# Redesigning an antibody against a structural head protein

The target is a structural head protein.

Target sequence: MQHVTVKTMNSGLKVIDLDGIRLKEKNIIQLRSIMNHDAAKQSSAFMHHDSQFNNVRIEFWREPSARIISLIKDAVA

Starting antibody Fv, with heavy and light chains each numbered sequentially: VH: EVQLVQSGAEVKKPGSSVKVSCKASGYTSTINNIHWVRQAPGQSLEWIGYIDTGAGYTDYNQKFKNRATLTVDNPTNTAYMELSSLRSEDTAFYYCVNVFELRFYWGQGTLVTVSS VL: DIQLTQSPSTLSASVGDRVTITCRASESLGENQLLGLTWFQQKPGKAPKLLMYAVSKLHSGVPSRFSGSGSGTEFTLTISSLQPDDFATYYCQQIDGPRFSFGQGTKVEVK

A model of the two together, with the target as the first chain:
């Protein structure tokens, strides 16, 4: 089970890191779809997918909303 | 470290199109986002748009929405910016930019000159 | 759609001068938007280099004579004692999701 936790980096950037070992192709597709959702835009979300190790980092340049966190949790459940 | 290498300078006539390439390389994580920014000689920086290289999702500055097309070829790790219906005001250096963890990786720039 | 307006557009200064550059946003930036308020230095024929982020935080390797401040709609970049290497054009930028907004730039040139 993938735990979804918002971390605050020393710079102040907020991120969610998702372990690629626990991610299937369907999860990646759903996460990419979520980046088009209004909640992702309102939270200024950037998704980074490391195709070599399948890891995902989602950066938030605004405080992430409860809605975007919920969408991400559902996508990787 | 990420390196962004762009295609060479181009001279174009008004009304034509240009396609600038931006190839990413390095031993770091795969690049997942590319911004395109231009700068006319002696002028300010201007954001053209953004592409998510994984999903192909794009977002454009409204000024360029009908003329710019951002694409990516994932197997070659190369992003493209195409600008159509060129006019003399489009003469500029065009840059691709990757942003990761407050690090900005700029391509070397591509001069596009539009003249009759 | 945040617009950034810099002042002055051009500034003539001598080595040793205190230089202040202002960036004004078209709408008030909330505390959660300040991370993306950045400053860049650009020299002719070169890509811009990051100086500052989050209003006031120096990027690695940037000399301490550079400082930043501001809130709401008004932000400043200050060079406490101008050095020969500091003659350049300076841009403020706002990163807001995938969108970049740039100020029009301030050219700092030799008096």
């Amino acid at each position: 089970m993938q735990h979804v936790t918002v971390k605050t980096m020393n710079s102040g950037l907020k991120v969610i890191d998702l372990d690629g070992i626990r991610l299937k192709e369907k999860n990646i597709i759903q996460l990419r779809s979520i980046m088009n959702h209004d909640a992702a835009k309102q939270s200024s979300a950037f998704m980074h997918h490391d195709s070599q190790f399948n890891n995902v980092r989602i950066e938030f340049w605004r405080e992430p909303s409860a809605r975007i966190i919920s969408l991400i949790k559902d996508a990787v459940a | 470290e990420v390196q962004l290498v762009q295609s060479g300078a181009e001279v174009k006539k008004p009304g034509s199109s240009v396609k600038v390439s931006c190839k990413a390389s390095g031993y770091t994580s795969t690049i997942n986002n590319i911004h395109w920014v231009r700068q006319a000689p002696g002028q300010s920086l201007e954001w053209i748009g953004y592409i998510d290289t994984g999903a192909g999702y794009t977002d454009y500055n409204q000024k360029f929405k009908n003329r710019a097309t951002l694409t990516v070829d994932n197997p070659t790790n190369t992003a493209y910016m195409e600008l159509s219906s060129l006019r003399s005001e489009d003469t500029a250096f065009y840059y691709c930019v990757n942003v990761f963890e407050l690090r900005f990786y700029w391509g070397q720039g591509t001069l596009v000159t539009v003249s009759s | 759609d945040i617009q950034l307006t810099q002042s002055p557009s051009t500034l003539s200064a001598s080595v040793g001068d205190r230089v202040t550059i202002t960036c004004r946003a078209s709408e008030s930036l909330g505390e959660n938007q300040l991370l993306g308020l950045t400053w860049f230095q650009q020299k002719p024929g070169k890509a811009p280099k990051l100086l500052m982020y989050a209003v006031s935080k120096l990027h690695s390797g940037v000399p301490s004579r550079f400082s930043g401040s501001g809130s709401g709609t008004e932000f400043t970049l200050t060079i406490s004692s101008l050095q020969p290497d500091d003659f350049a054009t300076y841009y403020c930028q706002q990163i807001d999701g995938p969108r970049f907004s740039f100020g029009q730039g301030t050219k700092v040139e030799v008096k």

Every structure and effect described here comes from computational prediction, not from measurement.

Design 1. With heavy leucine 102 to valine and light proline 98 to glutamine, the binder is predicted to stick to the target far better than the starting antibody. Light Pro98 only grazes target Phe46, whereas glutamine packs against target Lys41 and Phe46 and hydrogen bonds to the backbone of Met35 and Ala45. Its long amide side chain offers reach and bonding partners that proline lacks. Heavy residue 102, meanwhile, trades target Trp61 for Ser11. This design cannot divide the credit, and both replacements carry forward in the best design so far.

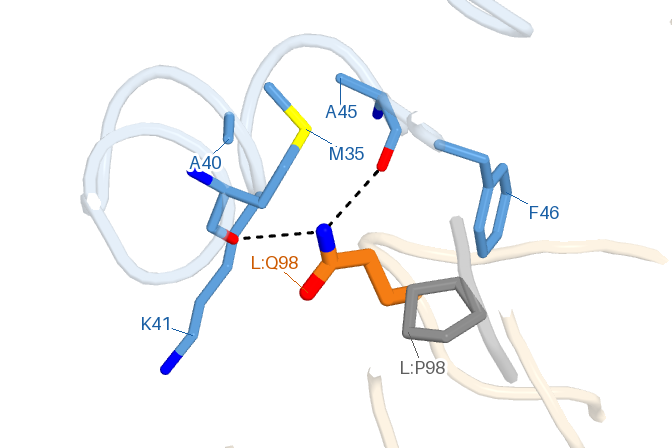
Light proline 98 to glutamine beside target Met35, Lys41, Ala45 and Phe46, with the old side chain gray, the new one orange and the target blue. Dashes in these pictures mark polar contacts in a single prediction; a bond that most other predictions lack is treated as absent in the text.

Design 2. Predicted affinity following light asparagine 32 to aspartate and light isoleucine 95 to histidine turns out lower than for the best design so far. Light residue 32 skims target Trp61, Arg62 and Glu63 in either form, so the new charge finds no salt bridge. Light Ile95 packs against both target Phe46 and Trp61, but histidine keeps only Trp61. A polar ring may suit this aromatic patch less well than a branched hydrocarbon.

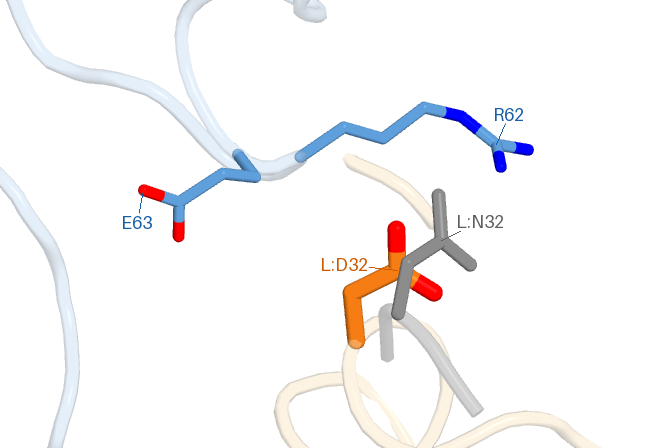
Light asparagine 32 to aspartate near target Arg62 and Glu63, with the old binder laid onto the new pose.

Design 3. The predicted effect of heavy phenylalanine 100 to asparagine and light glycine 97 to isoleucine is that binding gets much weaker. Heavy Phe100 rests on target His48 and Glu59, while asparagine only brushes Glu59. Light residue 97 keeps its backbone hydrogen bond to target Ser44, but neighboring light Ile95 loses target Phe46. The lost packing could be responsible, as could the strain of a bulky residue in a loop that had a flexible glycine.

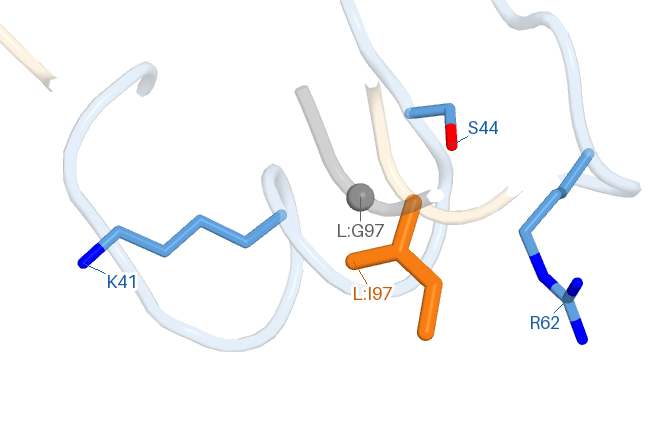
Light glycine 97 to isoleucine near target Lys41, Ser44 and Arg62.

Design 4. The binder bearing heavy asparagine 32 to glycine and heavy asparagine 33 to glycine is modelled as holding the target far less well than the best design so far. Heavy Asn32 packs on target His48 and hydrogen bonds to the backbone of His49, and heavy Asn33 lies against target Phe46. The glycines leave only a faint touch on target Met47 and His48. Removing both side chains probably costs the loop its grip on this strand, and may make it floppier too.

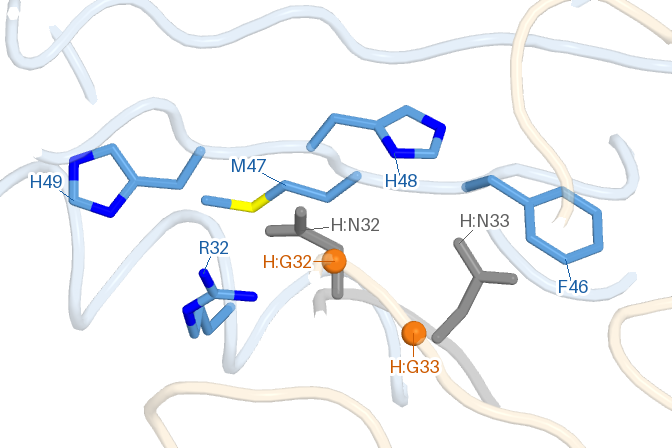
Heavy asparagines 32 and 33 to glycine beside target Phe46, Met47, His48 and His49.

Design 5. Computed affinity after heavy alanine 55 to tryptophan and light leucine 34 to lysine is much lower. Beforehand, heavy Ala55 just reaches target Arg32, and light Leu34 has no consistent target contact. The variant cannot be placed on the target with confidence, so there are no new contacts to explain the drop. Crowding by tryptophan and disruption of the light loop by lysine are both only guesses.

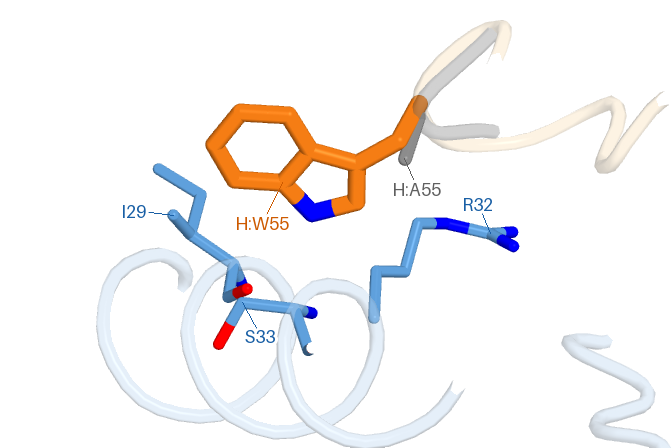
Heavy alanine 55 to tryptophan near target Ile29, Arg32 and Ser33, with the variant laid onto the earlier design's pose.

Design 6. The effect of light isoleucine 95 to leucine and light aspartate 96 to valine is that predicted binding gets weaker. Leucine still packs on target Phe46 and Trp61. Uncharged valine, however, cannot keep the salt bridge from light Asp96 to target Arg62, and merely grazes Ser44. Light Gln33 picks up a hydrogen bond to that arginine, apparently without making up the difference. The missing charge pair is a plausible cause, though leucine's different shape may also count.

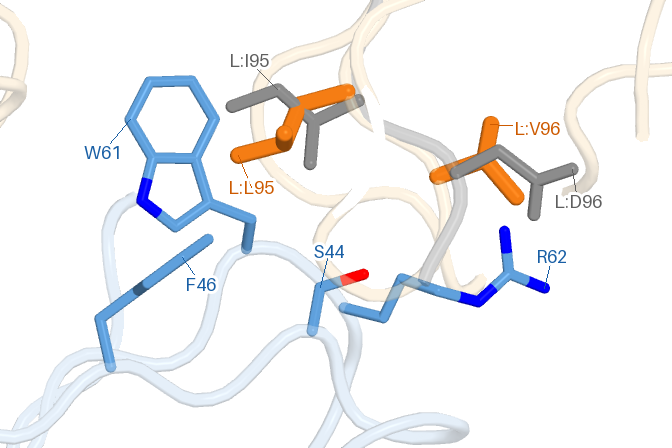
Light isoleucine 95 to leucine and aspartate 96 to valine among target Ser44, Phe46, Trp61 and Arg62.

Design 7. With light tyrosine 53 to asparagine, the binder is predicted to stick less well than the best design so far. This framework tyrosine packs against Ser11 in a target loop. Asparagine hydrogen bonds to that serine's backbone instead, while light Lys57 loses its own bond there and simply packs against it. One hydrogen bond is thus exchanged for another, and the ring's broad surface is probably the net loss.

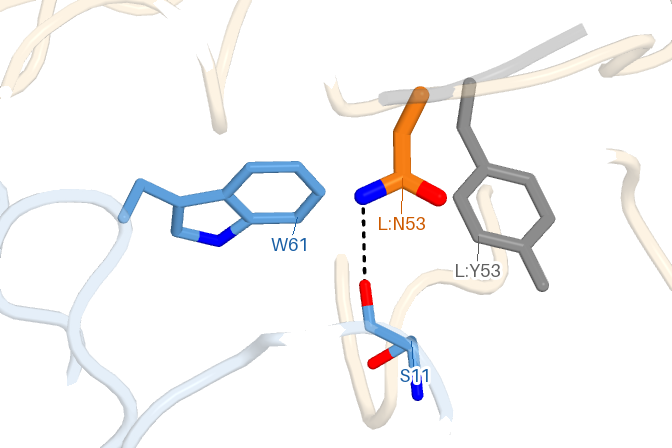
Light tyrosine 53 to asparagine near target Ser11 and Trp61.

Design 8. Modelled affinity following heavy tyrosine 27 to phenylalanine and heavy phenylalanine 100 to leucine turns out lower. Without its hydroxyl, heavy residue 27 no longer stays in contact with target Phe53. Heavy Leu100 keeps the packing on target His48 but gives up Glu59. Each replacement sheds some contact, and the pair does not reveal which matters.

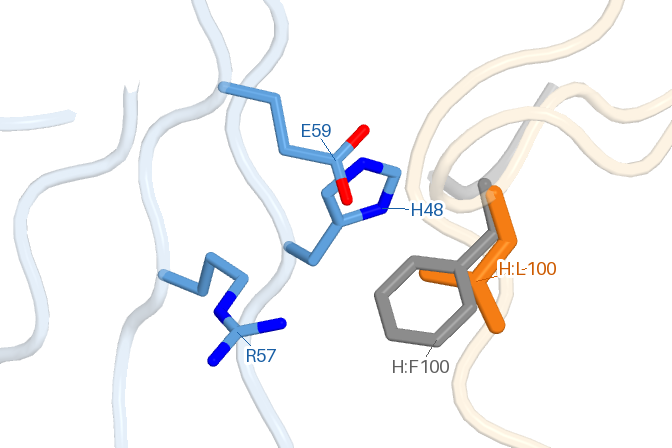
Heavy phenylalanine 100 to leucine beside target His48, Arg57 and Glu59.

Design 9. Heavy asparagine 32 to tyrosine and light glutamine 33 to methionine are expected to make binding weaker. Methionine lies against target Arg62 much as glutamine does. The clearer change is at heavy 32, where tyrosine packs on target Met47 and His49 but loses the His48 contact and the hydrogen bond to the His49 backbone. A compact amide seems a better match for this strand than a large ring, although it is not changed alone.

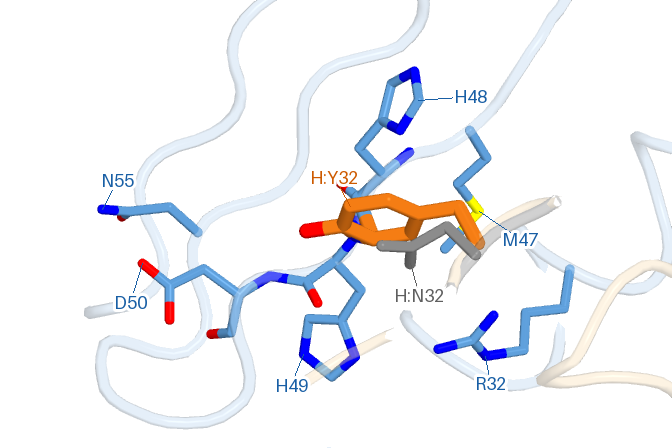
Heavy asparagine 32 to tyrosine near target Met47, His48 and His49.

Design 10. The binder bearing heavy tyrosine 57 to valine is predicted to grip the target better than the best design so far. Both side chains pack on Asn36 in a target helix, so the ring is not needed for that contact. Elsewhere, heavy Asn32 gains a hydrogen bond to target Arg32, and light Asn32 gains one to the backbone of target Glu63. The smaller side chain may let the antibody settle more snugly. Valine carries forward in the new best design so far.

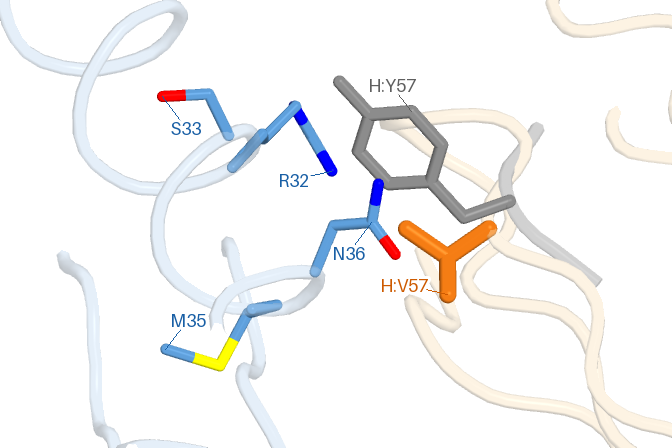
Heavy tyrosine 57 to valine beside target Arg32, Met35 and Asn36.

Design 11. Computed affinity following light glutamine 98 to proline turns out much lower. Restoring the original residue removes the hydrogen bonds to the backbone of target Met35 and Ala45 and the packing on Lys41, leaving a glancing contact with Phe46. Light Asn32 also loses its hold on target Arg62 and Glu63. Because this replacement comes alone, it shows that light Gln98 matters in its own right, probably by tying the target's helix and strand to one side chain.

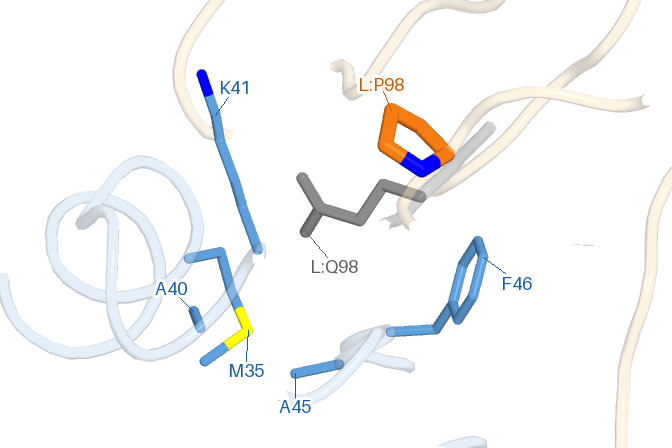
Light glutamine 98 to proline beside target Met35, Lys41, Ala45 and Phe46.

Design 12. After heavy aspartate 52 to glutamate and heavy glycine 54 to threonine, binding is predicted to get far weaker. Heavy Asp52 forms a salt bridge with target Arg32, but the longer glutamate makes no lasting target contact. Threonine presses on that arginine, which glycine hardly reaches. Heavy Asn32 loses its hydrogen bond to the arginine, and heavy Val99 loses its backbone bond to target His48. Added bulk in this loop may be displacing the surrounding interface.

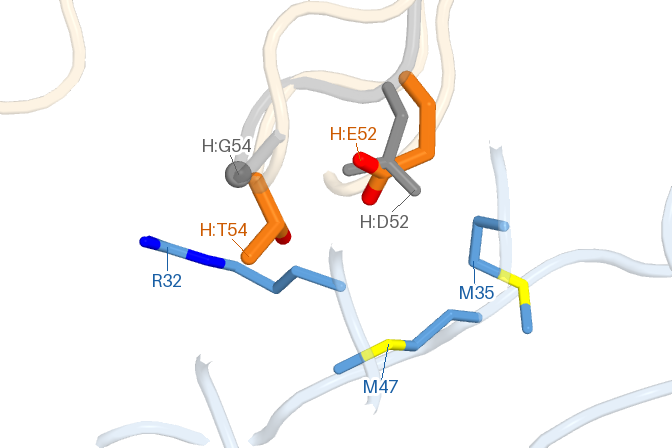
Heavy aspartate 52 to glutamate and glycine 54 to threonine near target Arg32, Met35 and Met47.

Design 13. With heavy asparagine 32 to phenylalanine and light asparagine 32 to glycine, the binder is expected to stick far less well than the best design so far. Phenylalanine cannot make heavy Asn32's hydrogen bonds to target Arg32 and the His49 backbone, and only brushes Met47 and His48. Light Gly32 bonds backbone to backbone with target Glu63 but no longer packs on it or Arg62. Both sites lose contacts, so the cost may be shared.

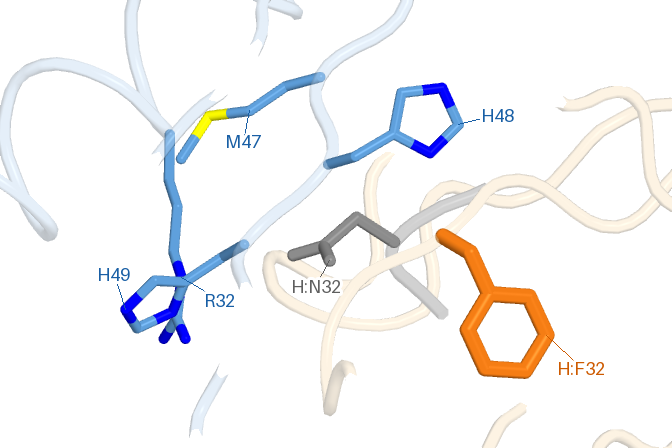
Heavy asparagine 32 to phenylalanine near target Arg32, Met47, His48 and His49.

Design 14. Predicted affinity after light tyrosine 53 to aspartate is much lower. The packing on target Ser11 disappears, and aspartate finds no stable contact in its place. Heavy Phe100 also comes away from target Glu59. As with asparagine, a short polar side chain seems unable to stand in for the ring, and an unpaired charge may add a penalty for shedding water.

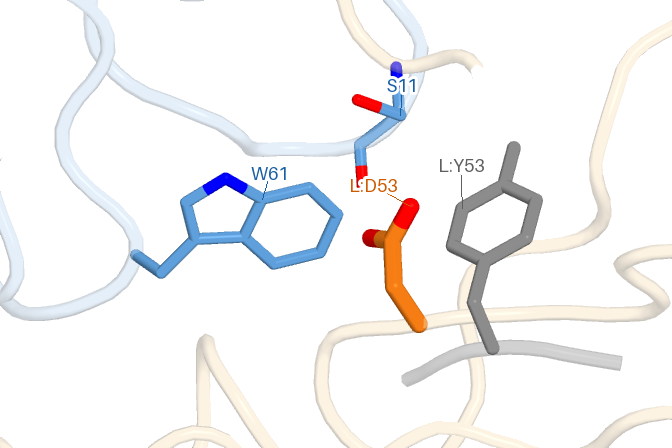
Light tyrosine 53 to aspartate near target Ser11 and Trp61.

Design 15. The modelled effect of heavy aspartate 52 to glycine and heavy phenylalanine 100 to threonine is that binding gets stronger. Glycine gives up the salt bridge to target Arg32, and threonine keeps target His48 but not Glu59. In exchange, heavy Thr53 packs on target Met47 and hydrogen bonds to its backbone, while heavy Val57 reaches target Met35. Smaller side chains may allow a closer fit worth more than the charge pair. Neither replacement can be credited alone, and both enter the best design so far.

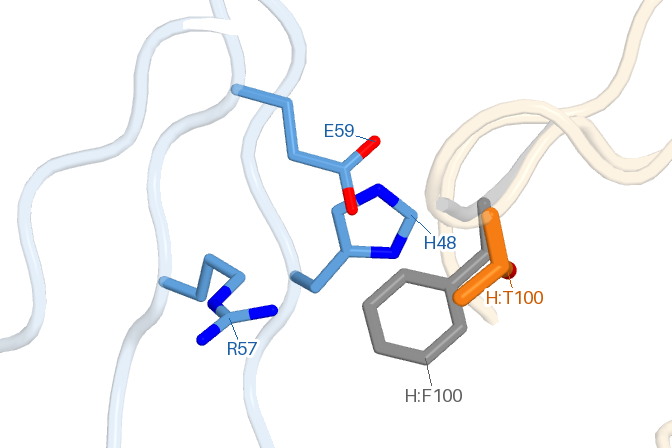
Heavy phenylalanine 100 to threonine beside target His48, Arg57 and Glu59.

Design 16. The binder bearing heavy threonine 30 to isoleucine is predicted to hold the target far less well than the best design so far. Threonine hydrogen bonds to Ser51 in a target loop, whereas isoleucine can only pack against that serine and His49. Heavy Thr53 also loses its packing on target Met47, and light Gln98 its bond to target Met35. Both residues at heavy 30 are branched, so the hydroxyl is the likely advantage, perhaps along with threonine's smaller size.

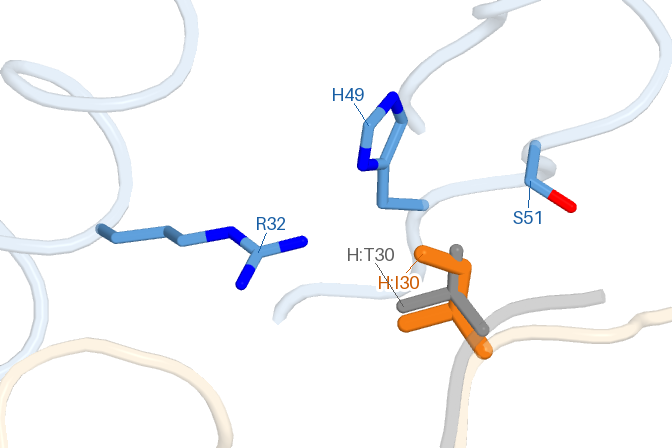
Heavy threonine 30 to isoleucine near target Arg32, His49 and Ser51.

Design 17. Computed affinity following light isoleucine 95 to valine turns out lower. Valine still packs on target Phe46 and Trp61. Elsewhere, heavy Phe104 gains contact with target Trp61 and heavy Thr53 loses its packing on target Met47. These shifts do not clearly explain the decline, but with one carbon fewer, valine may fill the space beside the two rings less completely.

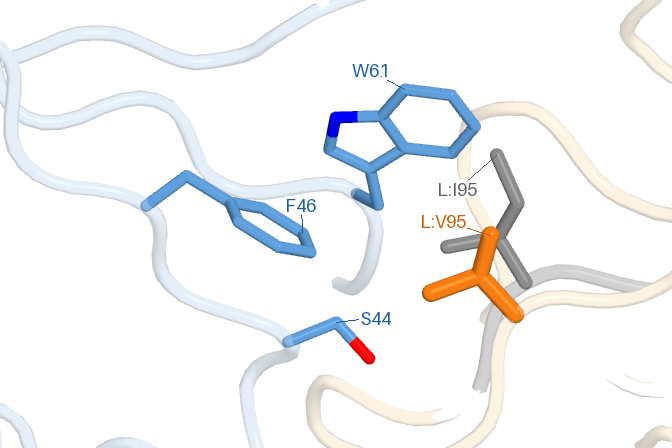
Light isoleucine 95 to valine beside target Phe46 and Trp61.

Design 18. The expected effect of light asparagine 32 to phenylalanine is that binding gets much weaker. Asparagine packs on target Arg62, but the variant yields no reliable arrangement of the complex. A large hydrophobic ring may fit poorly beside the charged target residues Arg62 and Glu63, though there are no contacts to confirm it.

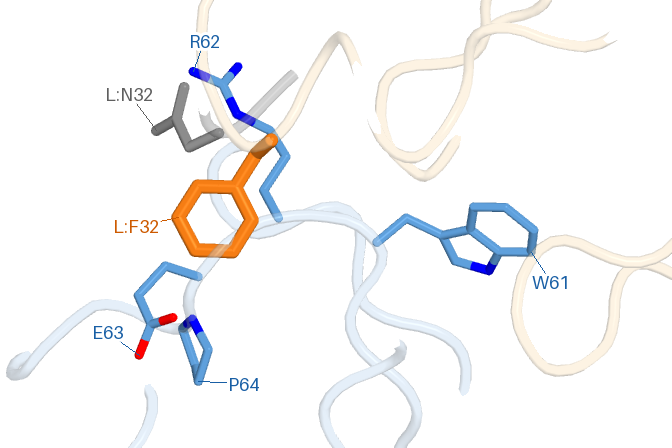
Light asparagine 32 to phenylalanine near target Trp61, Arg62 and Glu63, with the variant laid onto the earlier design's pose.

The best overall is design 15, which has a confidently modelled interface and is predicted to bind far better than the start. It carries heavy Gly52, Val57, Thr100 and Val102, together with light Gln98.

Final sequence: VH: EVQLVQSGAEVKKPGSSVKVSCKASGYTSTINNIHWVRQAPGQSLEWIGYIGTGAGVTDYNQKFKNRATLTVDNPTNTAYMELSSLRSEDTAFYYCVNVTEVRFYWGQGTLVTVSS VL: DIQLTQSPSTLSASVGDRVTITCRASESLGENQLLGLTWFQQKPGKAPKLLMYAVSKLHSGVPSRFSGSGSGTEFTLTISSLQPDDFATYYCQQIDGQRFSFGQGTKVEVK

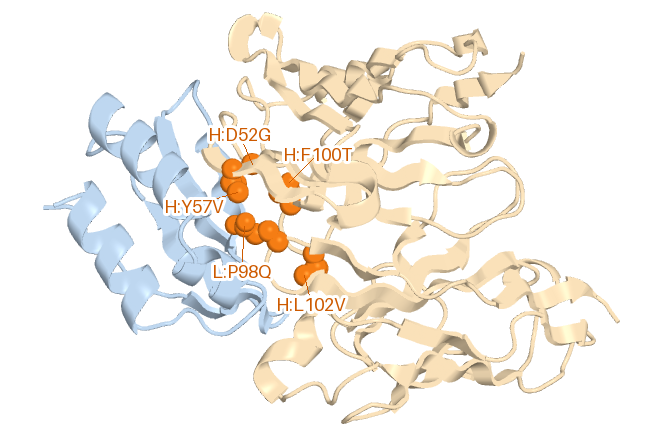
The whole final complex, with the target pale blue, the binder pale orange and side chains that differ from the start as orange spheres.

For this target, the predictions favor hydrogen bonds from well-placed polar side chains. The clearest cases are light Gln98, reaching the backbone of target Met35 and Ala45, and heavy Thr30, paired with target Ser51. Designs that keep heavy Asn32 and Asn33 along the target strand from Phe46 to His49 also fare better. For packing, the predictions favor isoleucine at light 95 against target Phe46 and Trp61, and tyrosine at light 53 against target Ser11. The final interface includes two salt bridges, light Asp96 to target Arg62 and heavy Glu101 to target Arg57, though neither is tested alone.

Near the target helix bearing Arg32 and Asn36, the predictions lean toward small side chains: valine at heavy 57, and glycine at heavy 52 when paired with threonine at heavy 100. They argue against proline at light 98, isoleucine at heavy 30, short polar residues at light 53 and phenylalanine at light 32. With less certainty, since those replacements come in pairs, they also discourage rings at heavy 32 and extra bulk from heavy 52 to 55.